Scientist: The target is a bacterial DUF4160 domain-containing protein. Its site puts greasy side chains right beside charged ones, across helices and strands. How does a nanobody cover the first kind while satisfying the second?

Target: MPVVYRIGGLRVVIWPNDHRPAHVHVKGAEGEAVFNLNCPDGPPELRDSYGFKVPDVNRIEAALVELVPTLCAEWRTIHGDY

Starting nanobody: QVQLVESGGGLVQPGGSLRLSCAASGFSIRLNNMGWYRQAPGKQRELVARFGLIVDPEYADSVKGRFTISGDNAKNTVYLQMNSLKPEDTAVYYCNAEIYEIGDPDRAYHYWGQGTQVTVSS

Predicted starting complex, target first:
Amino acid sequence: MPVVYRIGGLRVVIWPNDHRPAHVHVKGAEGEAVFNLNCPDGPPELRDSYGFKVPDVNRIEAALVELVPTLCAEWRTIHGDY
Amino acid sequence: QVQLVESGGGLVQPGGSLRLSCAASGFSIRLNNMGWYRQAPGKQRELVARFGLIVDPEYADSVKGRFTISGDNAKNTVYLQMNSLKPEDTAVYYCNAEIYEIGDPDRAYHYWGQGTQVTVSS
């Protein structure tokens, strides 16, 4: 089962059948972006994006900074390592 | 524990202005949807304004151009600037947070403040 968080109306997804380096998929109605988490301390780094406007991607990135410790812990729980 | 504490309500004459504040604790306003609702006696609670991370603020048609919602992430506080107030704006105003729990992405919890009274009269 994927691990899912929300930031506003966006889903932040960790897939259980994925591989390092630690990353999340951010999904919304407008598009999708993938961020490397750069665990344990970040900062998160955009890997790929489609559909989102650049200012919105920047806002998503800033919000993910607050979640890096939580997301890295969840990634390690699921996958064992970064 | 989630808490929302509204302040800034009061009595004001038509055409006047008020600024409501909602101090939030127990969660981050940046990470969640925030809004203001209002309820006049005998009426249903209605949305006034709301915003989220990557969407422009949404306003009820009756307040567009007069009210502005904003947030201060550093103070974890949401504001409602109310200008050109009319008697029809008289209501109790409630702060709302829509929060999703870790691991429960399809269940949103709504948290409400105690409300602050706004009265617009001559």

Colleague: With residues numbered sequentially along each chain, CDR1 starts against a target helix, binder S28 and R30 engaging E66 and binder L31 touching A63 and L67. In CDR2, L53 and I54 cover a hydrophobic patch around target I60. CDR3 follows the target strand from V4 to R6. All structures and binding effects here are inferred by computation, not observed.

Scientist: What does L53→R do in CDR2?

Colleague: It gives a predicted loss. The leucine nestles against target I7, R59, I60 and A63, while the arginine design has no reliable pose. A charge probably suits that largely nonpolar pocket poorly.

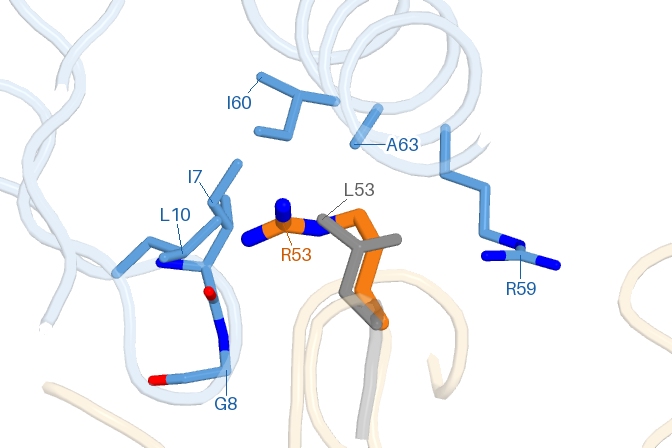
L53→R laid onto the earlier pose near target I7, R59, I60 and A63, with the old side chain gray, the new one orange and target residues blue. Here and below, any dashes link polar atoms that lie close in one sampled model; some don't hold up in repeat predictions, and the text doesn't count them.

Scientist: And N32→Y, in CDR1?

Colleague: The prediction is essentially unchanged. Asparagine only grazes target G8, and tyrosine grazes Y5 and G8, so the ring finds little to grip.

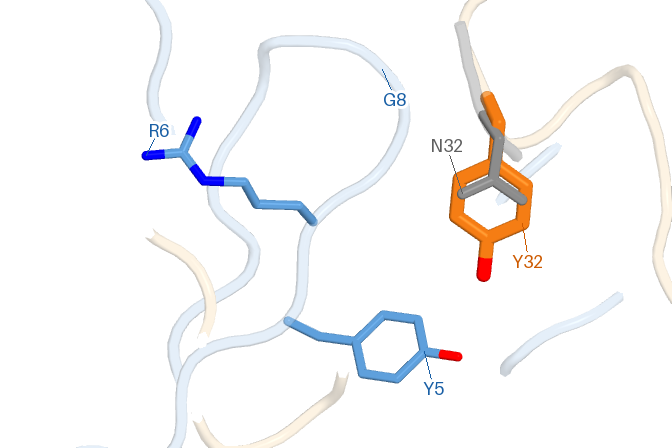
N32→Y with target Y5, R6 and G8.

Scientist: What about L53→D?

Colleague: The modelled interface deteriorates, and no convincing pose emerges. Aspartate might in principle pair with target R59, but with both charges faring poorly, the leucine's hydrophobic contact seems to matter more.

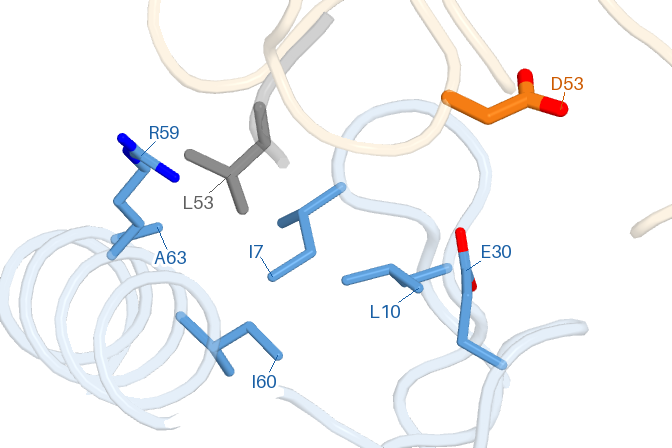
L53→D laid onto the earlier pose near target I7, R59 and I60.

Scientist: How does N32→H fare?

Colleague: That is a predicted gain, and it becomes the running best. Histidine merely brushes target Y5 instead of G8, so any benefit looks indirect. Binder I54 picks up target R59 and binder I102 reaches V4 and T70, while binder P105 leaves V4.

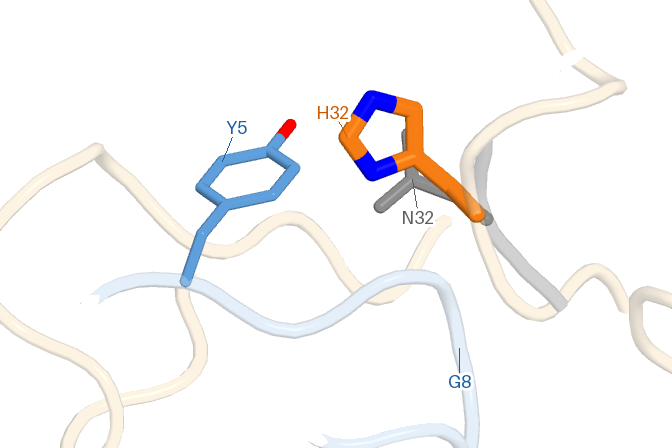
N32→H with target Y5 and G8.

Scientist: Suppose we combine I54→V + Y100→R + P105→K across CDR2 and CDR3.

Colleague: A large predicted loss follows, with no dependable pose. I54 had covered target L10, F52, D56 and R59, Y100 lay against R6, and P105 against V3 and R6. Shrinking one contact and putting two positive charges near an arginine could each hurt, but this design cannot separate them.

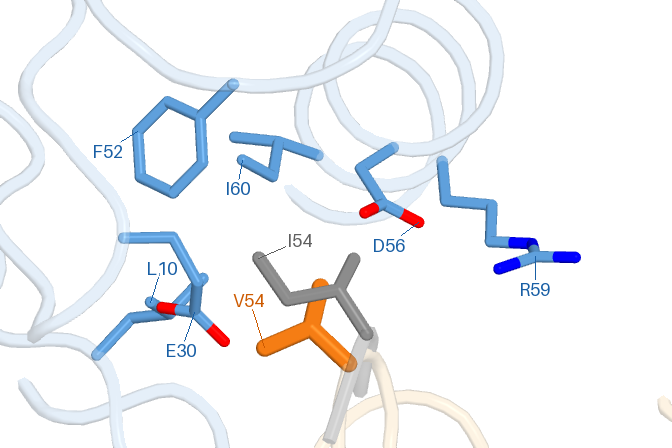
I54→V with target L10, F52, D56 and R59.

Scientist: What happens with G103→R in CDR3?

Colleague: The modelled interface deteriorates. Arginine keeps glycine's backbone hydrogen bond to target V4 and adds a salt bridge to E74. However, neighbouring binder I102 loses target V4 and T70, and P105 trades V3 for V4. Those shifts may outweigh the new charge pair.

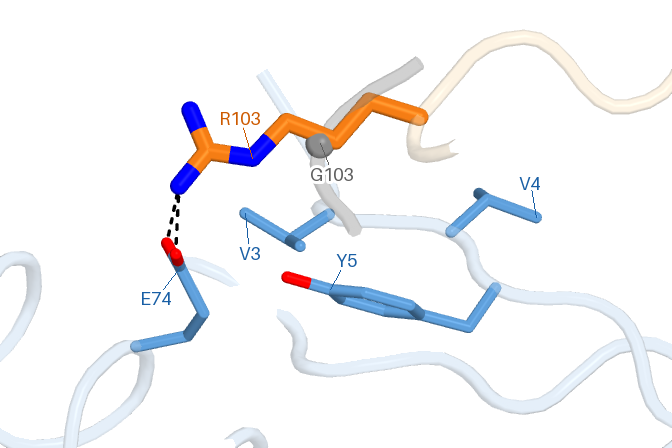
G103→R with target V4 and E74.

Scientist: And L53→I + I54→T + E101→R?

Colleague: Together they bring a predicted loss. I53 keeps the leucine's contacts and adds target L10. T54 hydrogen-bonds to target E30 and touches I60, but gives up F52 and R59. R101, like the glutamate, hardly touches the target, and CDR3 loses its backbone bond to V4. No single mutation can be blamed.

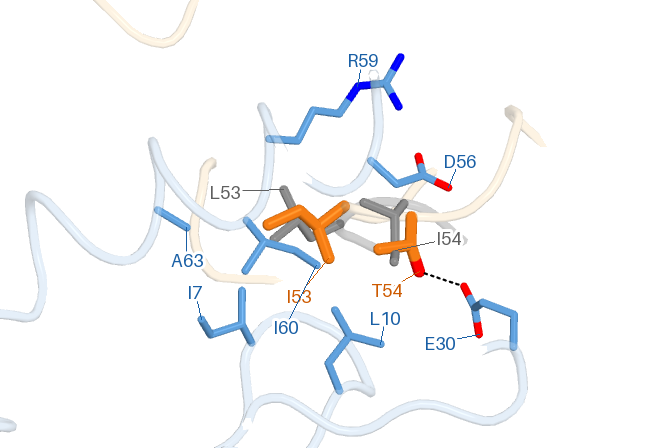
L53→I + I54→T with target I7, L10, E30, D56 and I60.

Scientist: What does Y100→R do alone?

Colleague: The modelled interface deteriorates sharply. Tyrosine rests against target R6, and with arginine the pose becomes uncertain. An aromatic ring can lie comfortably along an arginine, whereas a second positive charge may repel it.

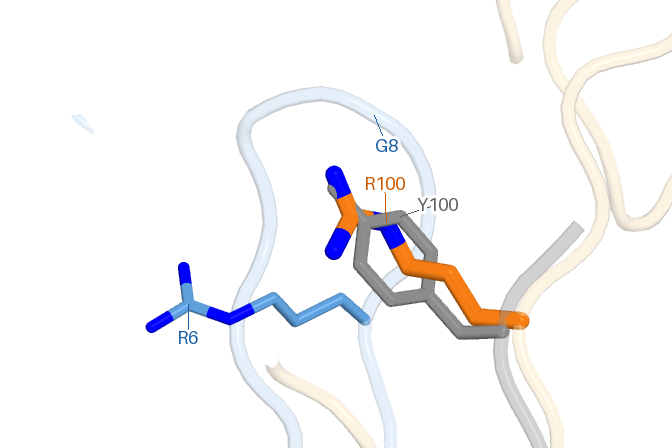
Y100→R with target R6 and G8.

Scientist: And the opposite charge, Y100→D?

Colleague: Again the predicted loss is large, without a credible pose. Repulsion therefore cannot be the whole story. Both substitutions remove the ring, which suggests that its broad contact with target R6 is what counts.

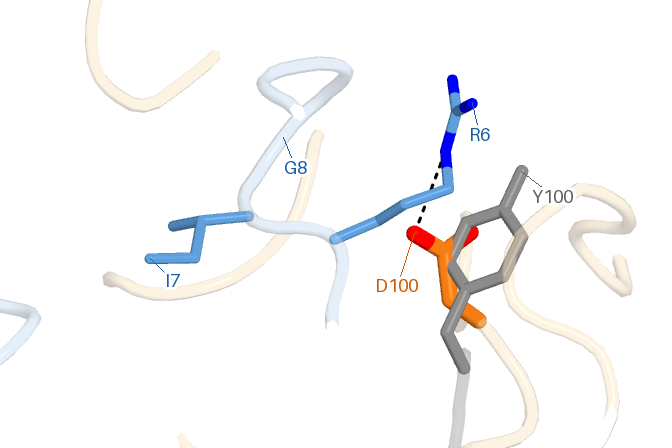
Y100→D with target R6, I7 and G8.

Scientist: Back in CDR2, what of L53→F?

Colleague: It causes a large predicted loss and leaves the binding mode unresolved. Phenylalanine is hydrophobic, but perhaps too bulky and rigid for leucine's place among target I7, R59 and I60. Shape seems to matter as well as greasiness.

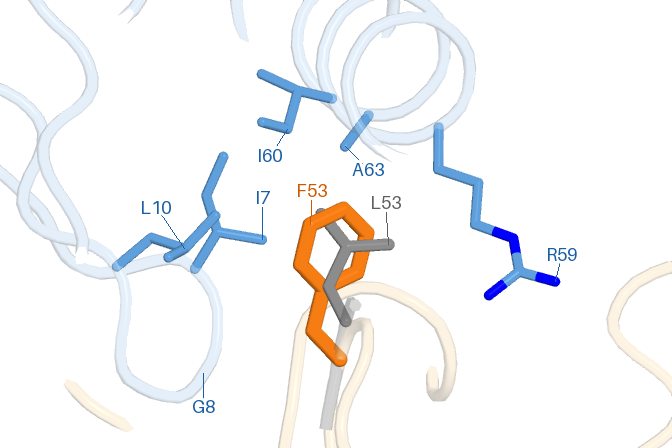
L53→F with target I7, R59, I60 and A63.

Scientist: How about R30→I + Y100→R + G103→F, in CDR1 and CDR3?

Colleague: The modelled interface deteriorates severely, with no trustworthy pose. Isoleucine cannot form binder R30's salt bridge to target E66, and phenylalanine adds bulk where G103 bonds to V4. Yet Y100→R alone gives a large loss, so we learn little about the other two.

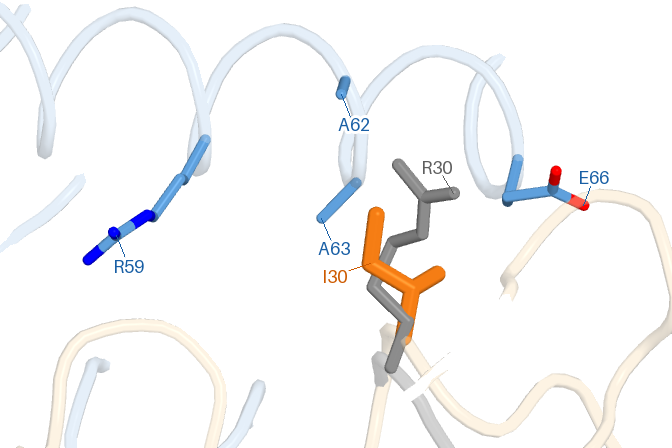
R30→I with target A62, A63 and E66.

Scientist: What comes of L31→M in CDR1?

Colleague: A large predicted loss. Leucine sits against target A63 and L67, and the methionine design finds no reliable placement. A longer, floppier chain may fit that helix less snugly, though the contacts don't explain so big an effect.

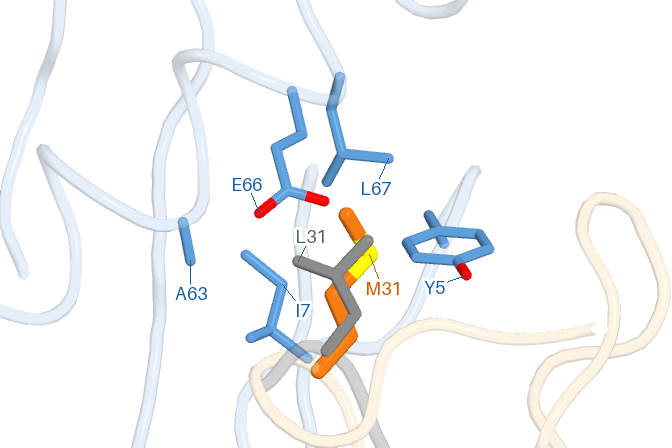
L31→M with target I7, A63 and L67.

Scientist: And N33→D, in the same loop?

Colleague: The modelled interface improves, making this the running best. Asparagine lay against target G8, while aspartate only skims G8 and G9. Binder Y100 gains G8, but I102 loses target V4, T70 and E74. These contacts offer no clear reason for the gain.

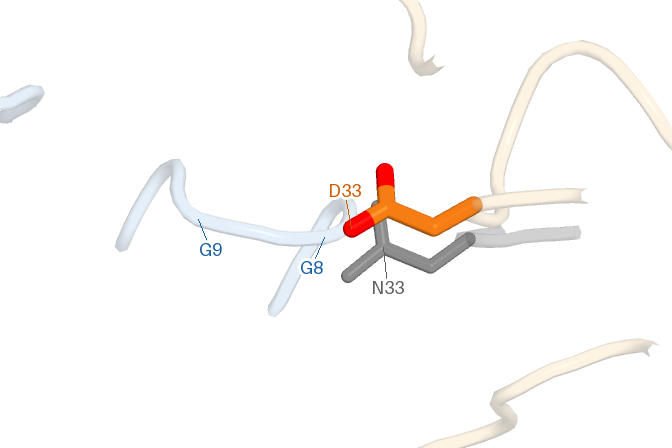
N33→D with target G8 and G9.

Scientist: What does I102→E do in CDR3?

Colleague: It is about neutral in the prediction, so the running best stands. Isoleucine touches target Y5, and glutamate makes no lasting contact. That contact appears dispensable here.

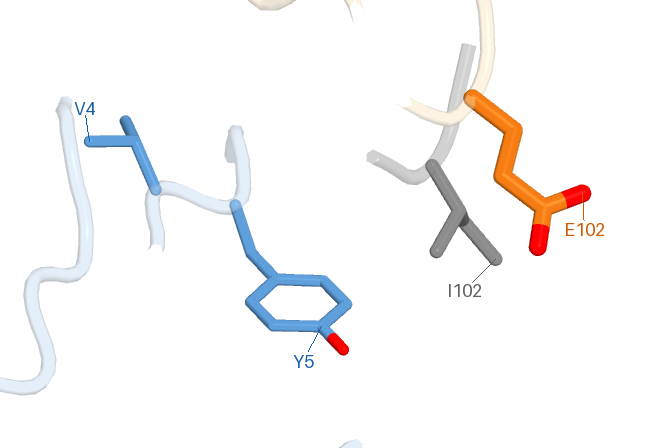
I102→E with target V4 and Y5.

Scientist: And next door, E101→L?

Colleague: This yields a predicted gain and is carried forward. Glutamate had no stable partner, and leucine just brushes target Y5. Binder I102 regains T70 and G103 its backbone bond to V4, although Y100 loses G8 and P105 its bond to R6. The leucine may help by repositioning the loop.

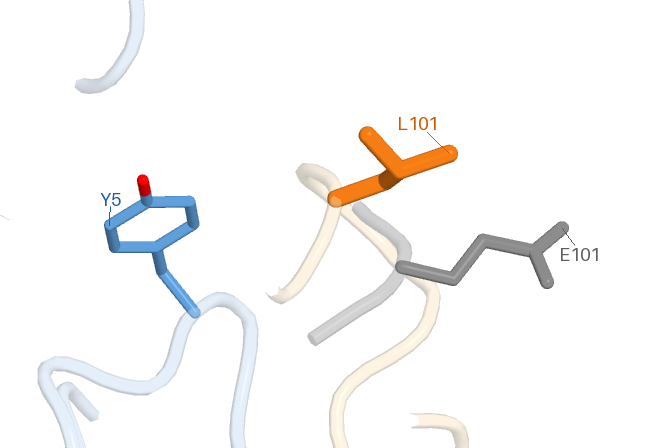
E101→L with target Y5.

Scientist: How does G103→R fare on this running best?

Colleague: This time the prediction holds level, and the mutation is not kept. Arginine preserves the bond to target V4 and forms the E74 salt bridge. Binder I102 also gains E74, and P105 recovers its bond to R6. Its neighbours now lose nothing, which may explain why the earlier penalty disappears.

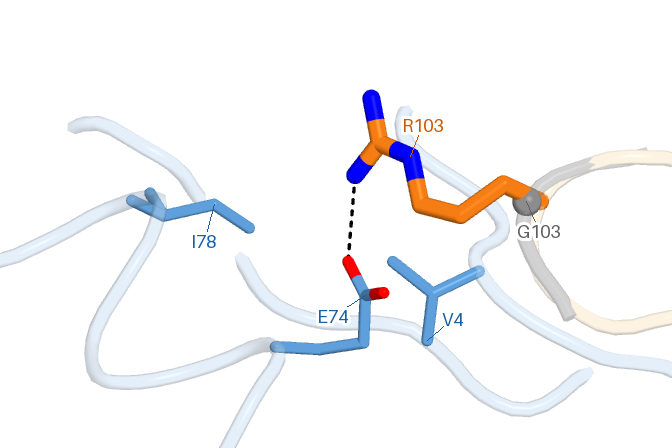
G103→R with target V4, E74 and I78.

Scientist: And V55→D + I102→L + G103→R, across CDR2 and CDR3?

Colleague: The modelled interface improves, and all three enter the running best. Position 55 has no consistent target contact before or after. L102 lies against target E74 instead of Y5 and T70, while R103 keeps the V4 bond and pairs with E74. Binder P105 regains its R6 bond, and I54 loses R59. Since G103→R alone is neutral, the gain seems to need at least one of the other mutations.

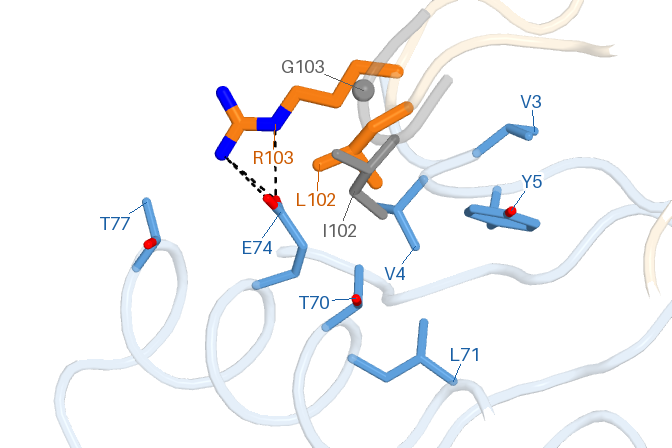
I102→L + G103→R with target V4, Y5, T70 and E74.

Scientist: What about Y100→R + L102→P + P105→A, all in CDR3?

Colleague: The result is a predicted loss. R100 still touches target R6, but replaces tyrosine's hydrogen bond with a like-charge encounter. P102 moves from E74 to target V3, V4 and Y5, and A105 keeps only its backbone bond to R6. Binder L31 gains contacts, but R103 loses its V4 bond. This fits the earlier Y100 results without isolating a cause.

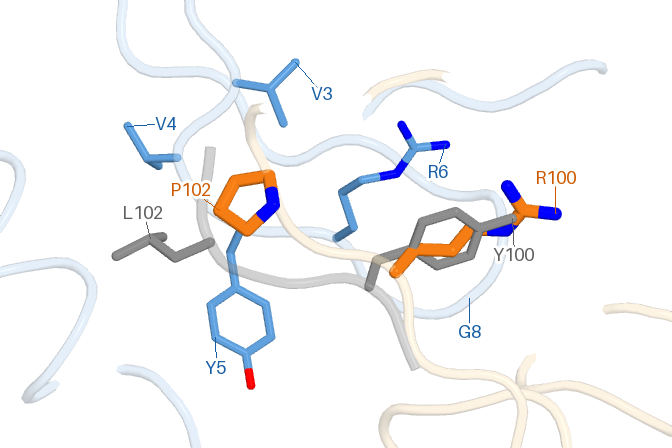
L102→P + Y100→R, with the old binder laid onto the new pose, near target V3, V4, Y5 and R6.

Scientist: Which design is best overall?

Colleague: The one carrying N32→H + N33→D + V55→D + E101→L + I102→L + G103→R. It shows a large predicted gain over the start, with a confidently modelled interface.

Final nanobody: QVQLVESGGGLVQPGGSLRLSCAASGFSIRLHDMGWYRQAPGKQRELVARFGLIDDPEYADSVKGRFTISGDNAKNTVYLQMNSLKPEDTAVYYCNAEIYLLRDPDRAYHYWGQGTQVTVSS

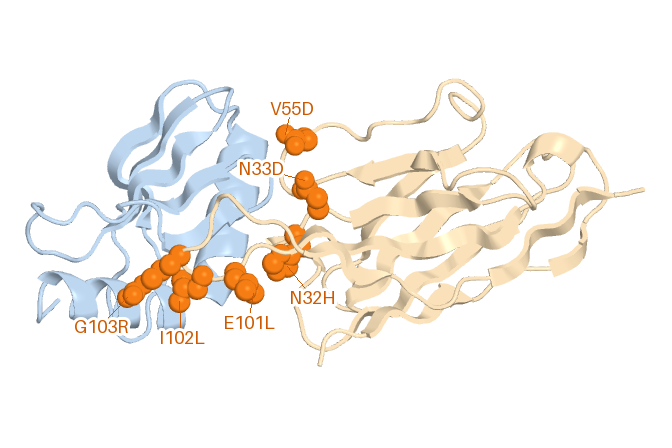
The final complex, with the target pale blue, the binder pale orange and side chains that differ from the start as orange spheres.

Scientist: So what does this target want from a binder?

Colleague: The predictions favor leucine at binder 31, against target A63 and L67, and at binder 53, among I7, R59, I60 and A63. They favor tyrosine at binder 100, against target R6. The best design also keeps I54 on target L10 and F52, S28 and R30 bonded to E66, and P105 on V3 and R6, though none is varied alone.

Binder 103 bonds through its backbone to target V4, and an arginine there reaches E74, but that salt bridge alone brings no predicted gain. The isolated gains come at the rim, from binder H32, D33 and L101, probably indirectly. The predictions argue against charge or an aromatic ring at binder 53, methionine at 31, and either charge in place of the tyrosine at 100.